# Replacements in a minibinder against a DUF2452 protein

The target is a DUF2452 domain-containing protein from the Terrabacteria group.

Target sequence: MSDSSDSSDSSATVPAGPMFEMPASVPAGMRLELSRARLLPGAQEETERRMQMLHDRYEECLDTLSAERMAFEATFRRTDTDGTEWIYHLSLYGEETSGLDLSNPVDREHYEYAVRCKEPGWEELRPVLMLAPRPILPLLEAWARDGEVAAITGGNDARSR

Starting binder sequence: MTPEEREEVRARALRQLRAGAPADEELVARLRADPEAREVYEDVRREFFDTEEGQRHARRYLF

Computed backbone of the complex, before any changes:
């Protein structure tokens, strides 16, 4: 019986790396990703400066989200009991993303800081479930597809009906 | 560092960037100890993210 060679040969289309399939609860065309990396020793102050820079230029950062199809992102830090510093990045974005635009000054500044602060190696966590309020889900899908949504003020929900 | 050591750091760095996880602890230790190795690593990261392969994962690495 030689069936094992046939089944192993059919796996050529599956990515090897940390590219997980999305659970069904993640809207079509979107990805939910959570990753973490260690910070270089001594990079704590630079990382804090980087986070402060993002807060200082918050409106510019928001302006990058449309082309990136980034519906949500958040950054977390943790110091483990052994002193290891971790930085976590949670993102929900559309597969039609433009990626980083290094000709954009904010994206370039962010890139240069990130290069200096992180040790090699990142860890991906497998997404298993995403929930959002039912009225929000279509907005996430529109953002992922188009990088914009209709205004949600003034005529929202049942008040306008 | 020697040219041979520099090439080893480059090779380990590229493998690490492609694999993502787990961290290559020997590479990590070298980067912690040797600023020249850090420079080599930063150059490799920059070069990698200029490629189509690297762009697919750039967000996870940059945040």
């Amino acid at each position: 019986m030689s069936d094992s060679s046939d089944s192993s040969d059919s796996s050529a289309t599956v990515p090897a790396g940390p590219m997980f399939e999305m659970p069904a609860s993640v809207p079509a065309g979107m990805r939910l990703e959570l990753s973490r990396a260690r910070l270089l020793p001594g990079a704590q102050e630079e990382t804090e400066r980087r986070m402060q820079m993002l807060h200082d230029r918050y409106e510019e950062c928001l302006d990058t989200l449309s082309a990136e199809r980034m519906a949500f992102e958040a950054t977390f830090r943790r110091t483990d009991t052994d002193g290891t510093e971790w930085i976590y990045h949670l993102s929900l974005y559309g597969e039609e993303t433009s990626g980083l635009d290094l000709s954009n000054p904010v994206d370039r500044e962010h890139y240069e800081y990130a290069v200096r602060c992180k040790e090699p190696g990142w860890e991906e966590l497998r997404p298993v479930l995403m929930l959002a309020p039912r009225p929000i889900l279509p907005l996430l899908e529109a953002w992922a597809r188009d990088g914009e949504v209709a205004a949600i003020t003034g005529g929202n929900d049942a008040r306008s009906r | 560092m020697t040219p041979e050591e520099r090439e080893e750091v480059r090779a380990r760095a590229l493998r690490q960037l492609r694999a993502g996880a787990p961290a290559d602890e020997e590479l990590v230790a070298r980067l912690r100890a040797d600023p020249e190795a850090r420079e080599v690593y930063e150059d490799v990261r920059r070069e990698f993210f200029d490629t189509e392969e690297g762009q697919r994962h750039a967000r996870r690495y940059l945040f």

All structures and binding outcomes described here are computed predictions, not measurements.

## R45→K

With R45→K, the mutant is predicted to bind far more tightly than the starting design and becomes the incumbent. The arginine version has no reliable placement on the target. Lysine, in binder helix 3, lies against target V115 and hydrogen bonds to the backbone of target A114, V115 and K118. These residues lie at the end of a helix, where exposed carbonyl oxygens suit a positive charge. Arginine is also positive, so the difference probably lies in how lysine's compact ammonium group fits among them.

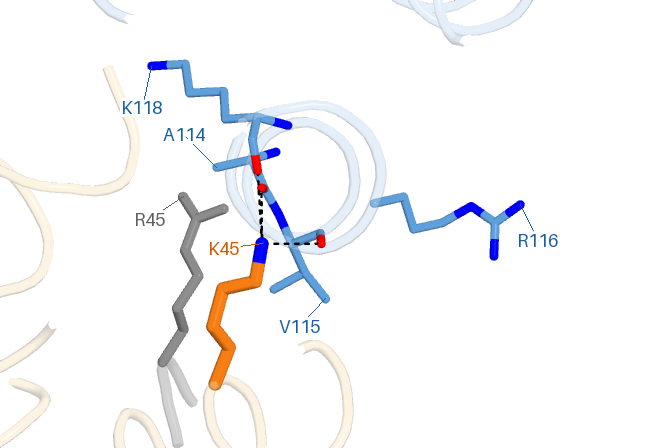
R45→K beside target A114, V115, R116 and K118, with the old side chain gray, the new one orange and target residues blue. Only one of the repeated predictions is pictured each time, with dashes for its possible hydrogen bonds; the description keeps to bonds found in a majority of the models.

## D50→H

D50→H leaves predicted binding about the same. In helix 3, aspartate only grazes target Y111, whereas histidine packs against it. Binder L62 meanwhile loses contact with target L100, which may offset any gain. The incumbent keeps D50.

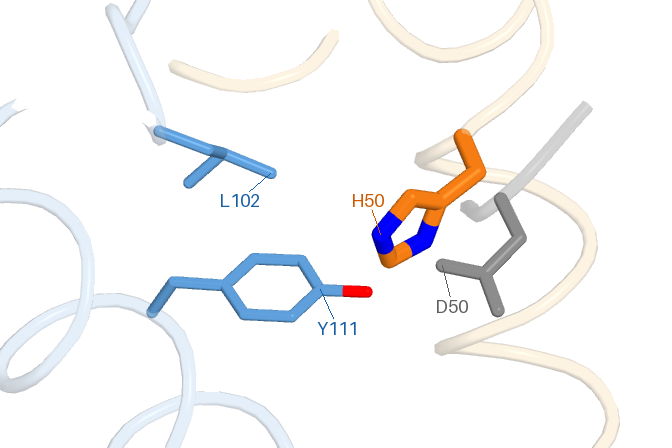
D50→H near target L102 and Y111.

## A19→F, V28→Y, R32→W and F63→S

The mutant combining A19→F, V28→Y, R32→W and F63→S is predicted to bind far more weakly and is dropped. In the incumbent, A19 skims target P15 and A16, V28 rests on target R38 and P120, and R32 touches target P41 and forms a salt bridge with target E119. Binder F63 packs against target H89 and H110. The mutant cannot be placed with confidence. Crowding from the new aromatic rings, the lost charge and the smaller terminal residue are all plausible causes.

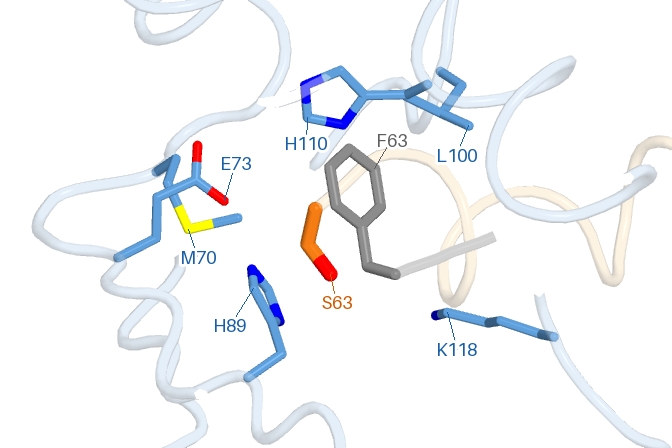
F63→S, with the mutant laid onto the earlier pose, near target H89, L100, H110 and K118.

## P3→D, A21→P and E42→V

Together, P3→D, A21→P and E42→V give tighter predicted binding, and all three pass into the incumbent. Binder position 3 has no lasting target contact either way. In a binder loop, P21 settles against target W122, which alanine only brushed. V42 touches target V115 and R116, as glutamate did, but offers a nonpolar surface that may suit them better. Binder L31 and R38 also gain contact with target L40, while binder G20 loses its backbone hydrogen bond to target W122. No single replacement can be credited.

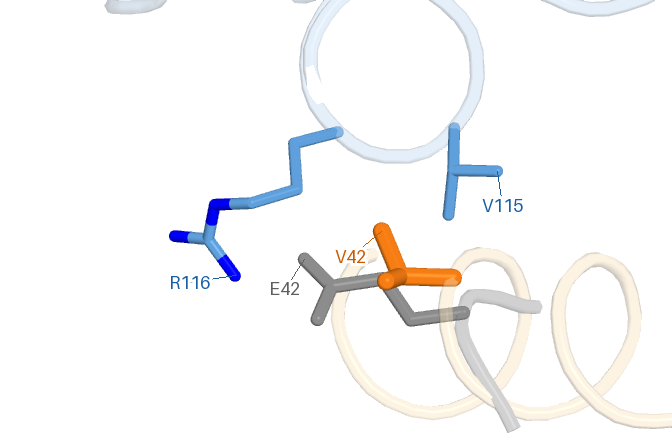
E42→V beside target V115 and R116.

## Y41→V, K45→V and R46→H

Y41→V, K45→V and R46→H, all in helix 3, yield a mutant expected to bind much more weakly. Valine at 45 still touches target V115 but cannot make lysine's side-chain hydrogen bonds. H46 replaces a salt bridge to target E112 with a hydrogen bond and packing, and binder position 41 leaves target E119 and P120 for V115. The binder shifts, and a new salt bridge from its E39 to target R116 apparently fails to compensate. The incumbent stands.

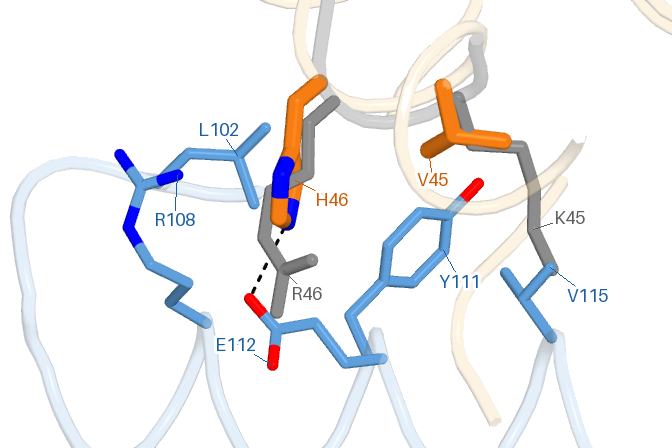
R46→H and K45→V, with the old binder laid onto the new pose, near target Y111, E112 and V115.

## R60→H

The R60→H mutant is predicted to bind about as tightly as the incumbent and is not kept. Arginine in helix 4 lies against target M19 and W122 and forms a salt bridge with target E124. Histidine retains only the W122 contact, while binder F63 regains target H89. The salt bridge therefore seems dispensable.

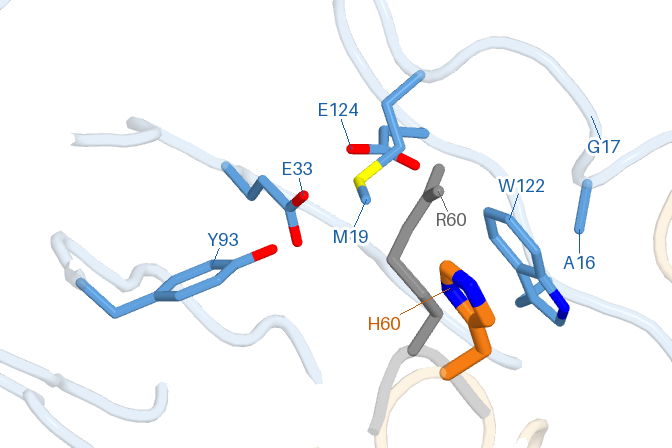
R60→H near target M19, W122 and E124.

## K45→I

On its own, K45→I makes predicted binding far weaker, so lysine stays. Isoleucine packs against target Y111 and V115, and its backbone hydrogen bonds to Y111, but the bonds to the backbone of target A114, V115 and K118 disappear. The pose shifts, and binder L31 and R38 part from target L40. Nonpolar packing appears to be a poor substitute for an ammonium group capping this helix end.

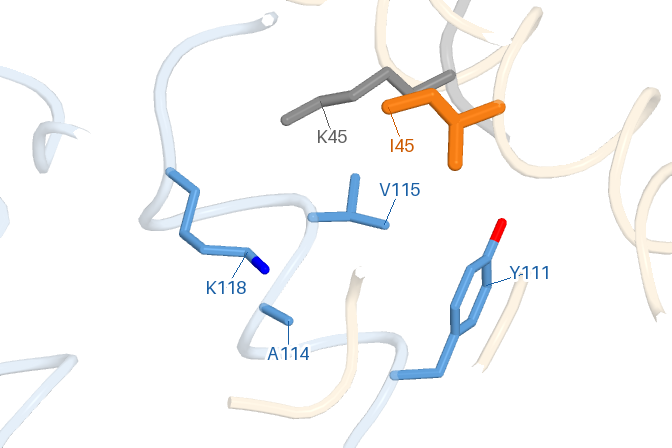
K45→I beside target Y111, A114, V115 and K118.

## V42→F, E52→P and Y61→L

Modelled affinity hardly moves with V42→F, E52→P and Y61→L, and the incumbent is retained. The larger F42 reaches target L40 as well as V115 and R116, although binder L31 loses its own contact with L40. Binder position 52 makes no steady contact before or after. L61 preserves tyrosine's packing against target W122 and its backbone hydrogen bond to target K118, suggesting that neither needs an aromatic ring.

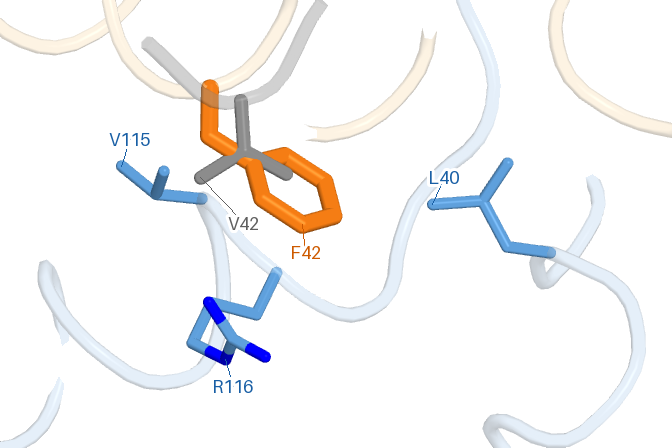
V42→F near target L40, V115 and R116.

## A19→I, R32→A, K45→I and R60→V

A mutant carrying A19→I, R32→A, K45→I and R60→V is predicted to bind far more weakly and is discarded. It has no dependable pose. Binder A19 had no steady contact, but the other replacements remove the side chains that form salt bridges with target E119 and E124 and cap the target helix. K45→I was very damaging alone and may explain much of this result.

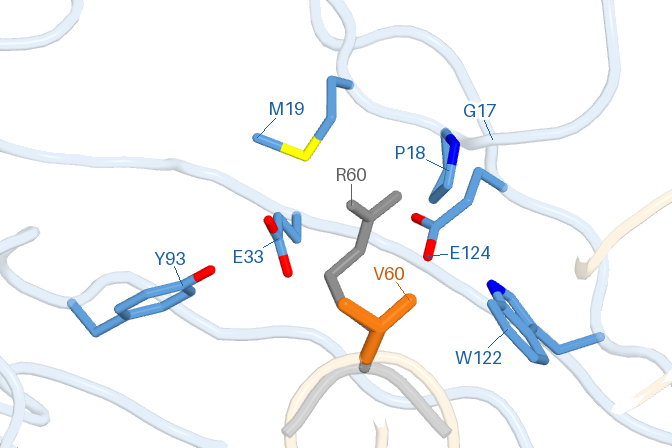
R60→V near target M19, W122 and E124.

## P22→E

After P22→E, the binder is predicted to bind more tightly, making this mutant the incumbent. Neither residue at this loop position holds a target contact, but neighbouring binder P21 gains a backbone-to-backbone hydrogen bond with target W122. Removing the second of two consecutive prolines may free the loop to adopt the geometry that bond needs.

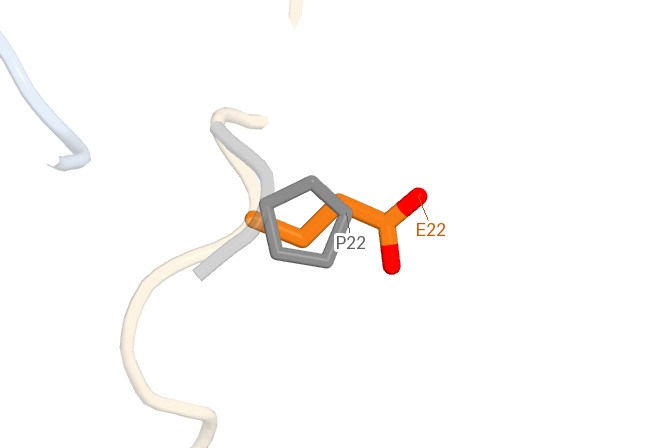
P22→E, with no target residue close enough to be drawn.

## A19→F, R32→N and R60→M

Predicted binding weakens with A19→F, R32→N and R60→M, and none is carried forward. Binder position 19 trades a glancing contact with target V14 for packing against target S10. N32 still touches target P41 but loses the salt bridge to E119. M60 keeps target W122 while giving up G17, P18 and the salt bridge to E124. Because R60→H shed that last bridge without evident cost, the loss at position 32 is a reasonable suspect, though it is not isolated.

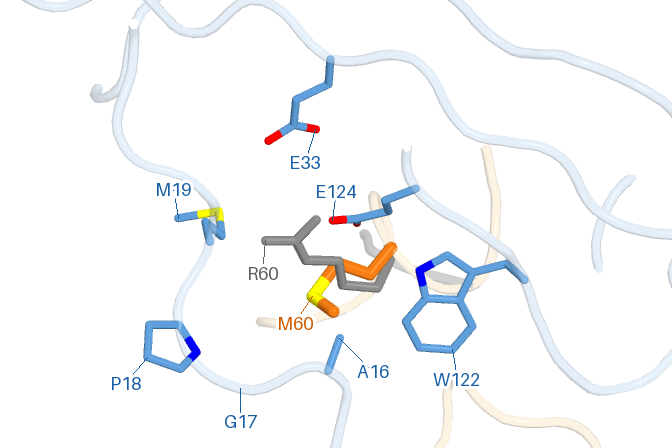
R60→M near target G17, P18, W122 and E124.

## Y61→L

Taken alone, Y61→L makes no appreciable difference to expected affinity. Leucine rests on target W122 as tyrosine does, and its backbone adds a hydrogen bond to target K118. Either hydrophobic side chain seems adequate against the tryptophan. The incumbent keeps Y61.

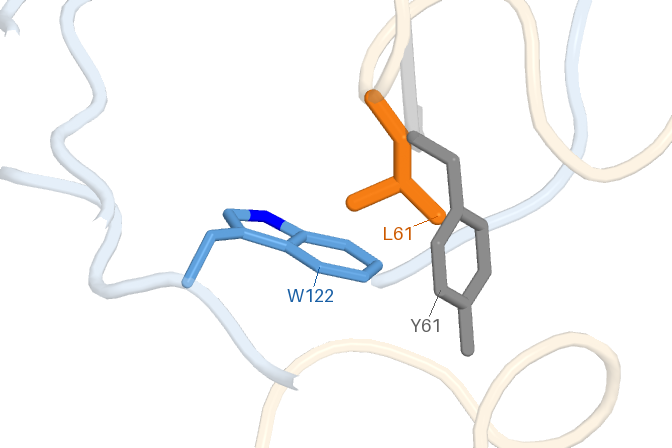
Y61→L beside target W122.

## L62→M

The L62→M mutant is predicted to bind much like the incumbent, which stays in place. Leucine in the binder's tail touches target L100, Y111 and A114, and methionine keeps the first two. This nonpolar patch appears to accept either of these similarly sized side chains.

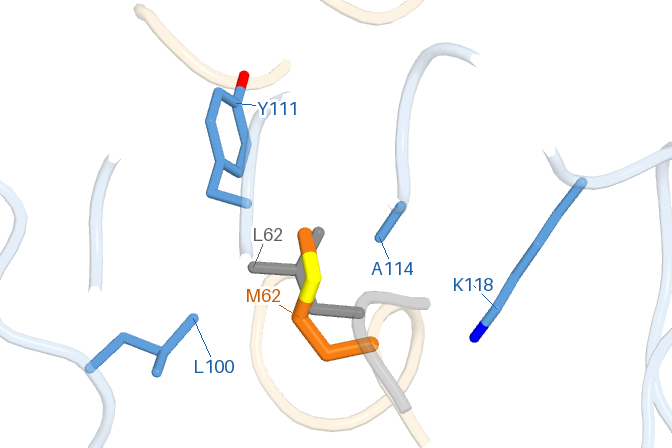
L62→M near target L100, Y111 and A114.

## P21→I, V28→K, K45→E and F63→Y

With P21→I, V28→K, K45→E and F63→Y, the binder is predicted to bind much more weakly, so the incumbent holds. No trustworthy pose emerges. The original residues engage target W122, P120, the helix end around V115, and H89, respectively. Glutamate at 45 would face carbonyl oxygens with a negative charge and no side-chain hydrogen bond donor, and lysine at 28 would bring charge to a nonpolar contact. Either could be disruptive, but the four effects cannot be separated.

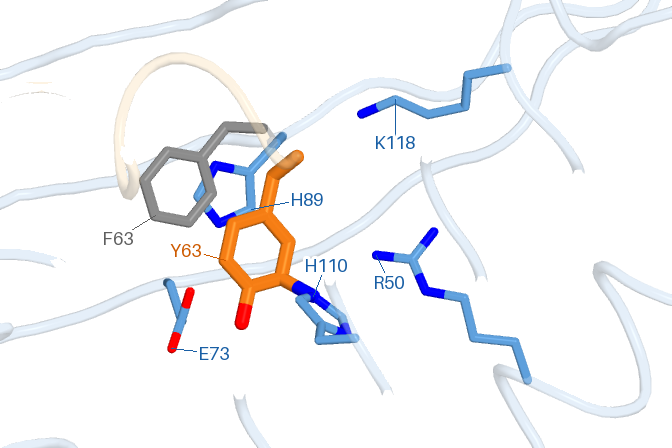
F63→Y near target H89, H110 and K118.

## R15→A, F49→L, D50→E and H57→M

R15→A, F49→L, D50→E and H57→M produce a mutant predicted to bind more tightly, and it takes over as incumbent. In a shifted pose, L49 contacts target L102 and Y111, where phenylalanine contacted Y111 and V115. M57 reaches target P15, whereas histidine had no stable partner. Binder A15 and E50 make no lasting contact.

Elsewhere, binder P21 gains target A16 and G17, binder Q55 gains target L102, and binder R60 loses its salt bridge to target E124. Broader packing against the target's loops may explain the gain, which belongs to the set as a whole.

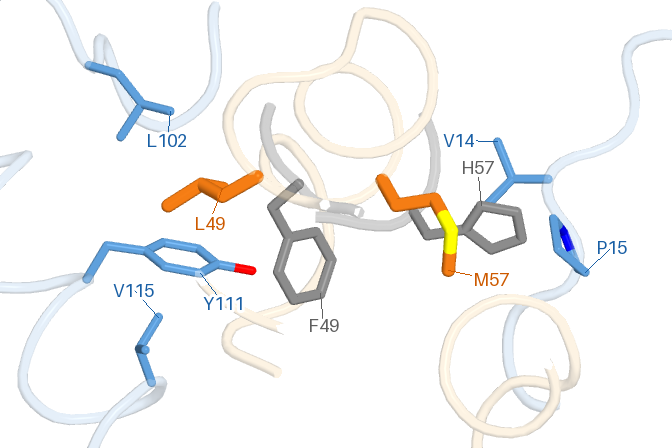
F49→L and H57→M near target P15, L102, Y111 and V115.

## L27→M, Y41→M and A58→L

Far weaker binding is predicted for L27→M, Y41→M and A58→L, and the mutant is set aside. Binder L27 and Y41 both press against target P120, which the methionines scarcely reach. L58 adds target L100 to alanine's contact with Y111, but the pose moves. Binder L31 loses target L40, and binder L62 loses both target Y111 and its backbone hydrogen bond to K118. Looser packing around the proline and extra bulk near the tail may both contribute.

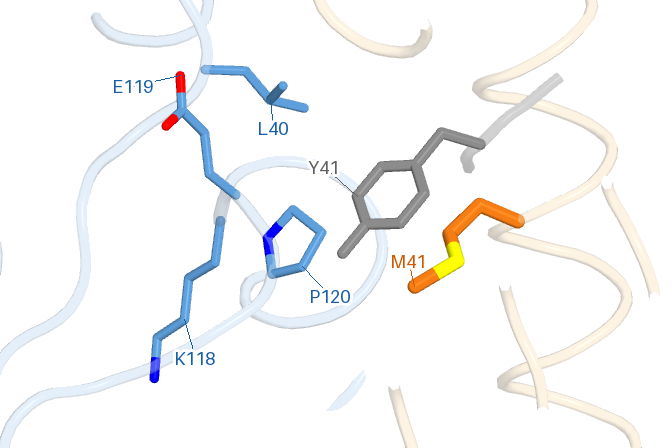
Y41→M near target L40, E119 and P120.

## Q16→W, V28→I and F63→I

The mutant with Q16→W, V28→I and F63→I is expected to bind far more weakly and does not displace the incumbent. W16 extends from target P120 to G121 and W122, and I28 adds target E119 to its P120 contact. I63 gives up phenylalanine's packing and backbone hydrogen bond with target Y111, bonding to target K118 instead. Binder A58 and Y61 also lose their contacts with Y111, although binder R46 gains a backbone hydrogen bond to it. Loosening the binder's C-terminal end from this tyrosine may outweigh the added packing, but the contacts do not settle the cause.

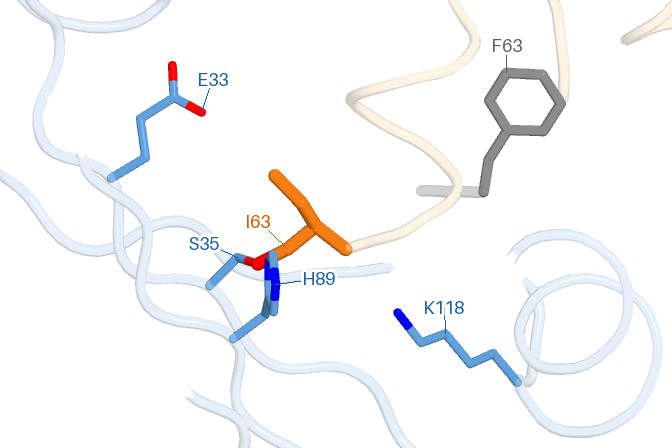
F63→I, with the old binder laid onto the new pose, near target E33, S35, H89 and K118.

## The final design

The last incumbent is the best design overall and is predicted to bind far more tightly than the start, with a confidently modelled interface. It carries P3→D, R15→A, A21→P, P22→E, E42→V, R45→K, F49→L, D50→E and H57→M.

Final binder sequence: MTDEEREEVRARALAQLRAGPEADEELVARLRADPEAREVYVDVKREFLETEEGQRMARRYLF

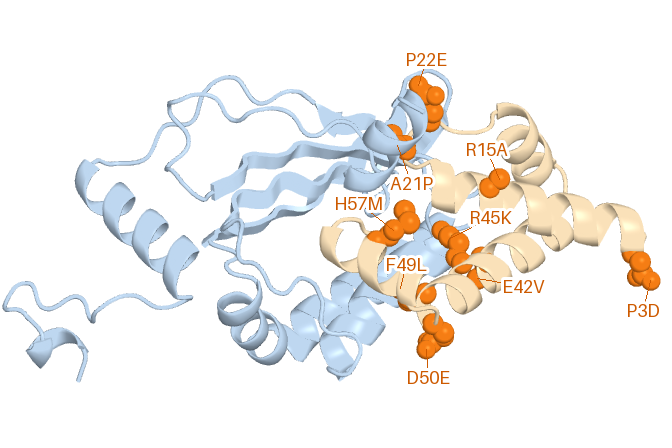
The final complex, with the target pale blue, the binder pale orange and side chains that differ from the start as orange spheres.

## What this target wants from a binder

The predictions most clearly favor lysine at binder position 45, donating hydrogen bonds to the backbone of target A114, V115 and K118. Arginine and isoleucine each fare far worse, as do combinations containing valine or glutamate there. Glutamate is also favored over proline at binder position 22, apparently helping P21 meet target W122.

Around these positions, the favored surface is largely nonpolar. Binder L27, V28, L31 and Y41 gather on target P120, V42 covers target V115, and M57 meets target P15. Binder L49, A58, L62 and F63 pack against target Y111. Binder R32 and R46 supply salt bridges to target E119 and E112. The support for most of these choices comes from combined replacements and is less direct.

Binder positions 42, 61 and 62 tolerate the other hydrophobic residues tried, and the salt bridge from position 60 appears optional. The predictions argue against removing the lysine cap and, more tentatively, against enlarging binder V28 or replacing binder R32, Y41 or F63. Extra packing elsewhere does not rescue predicted binding in the mutants that disturb these residues.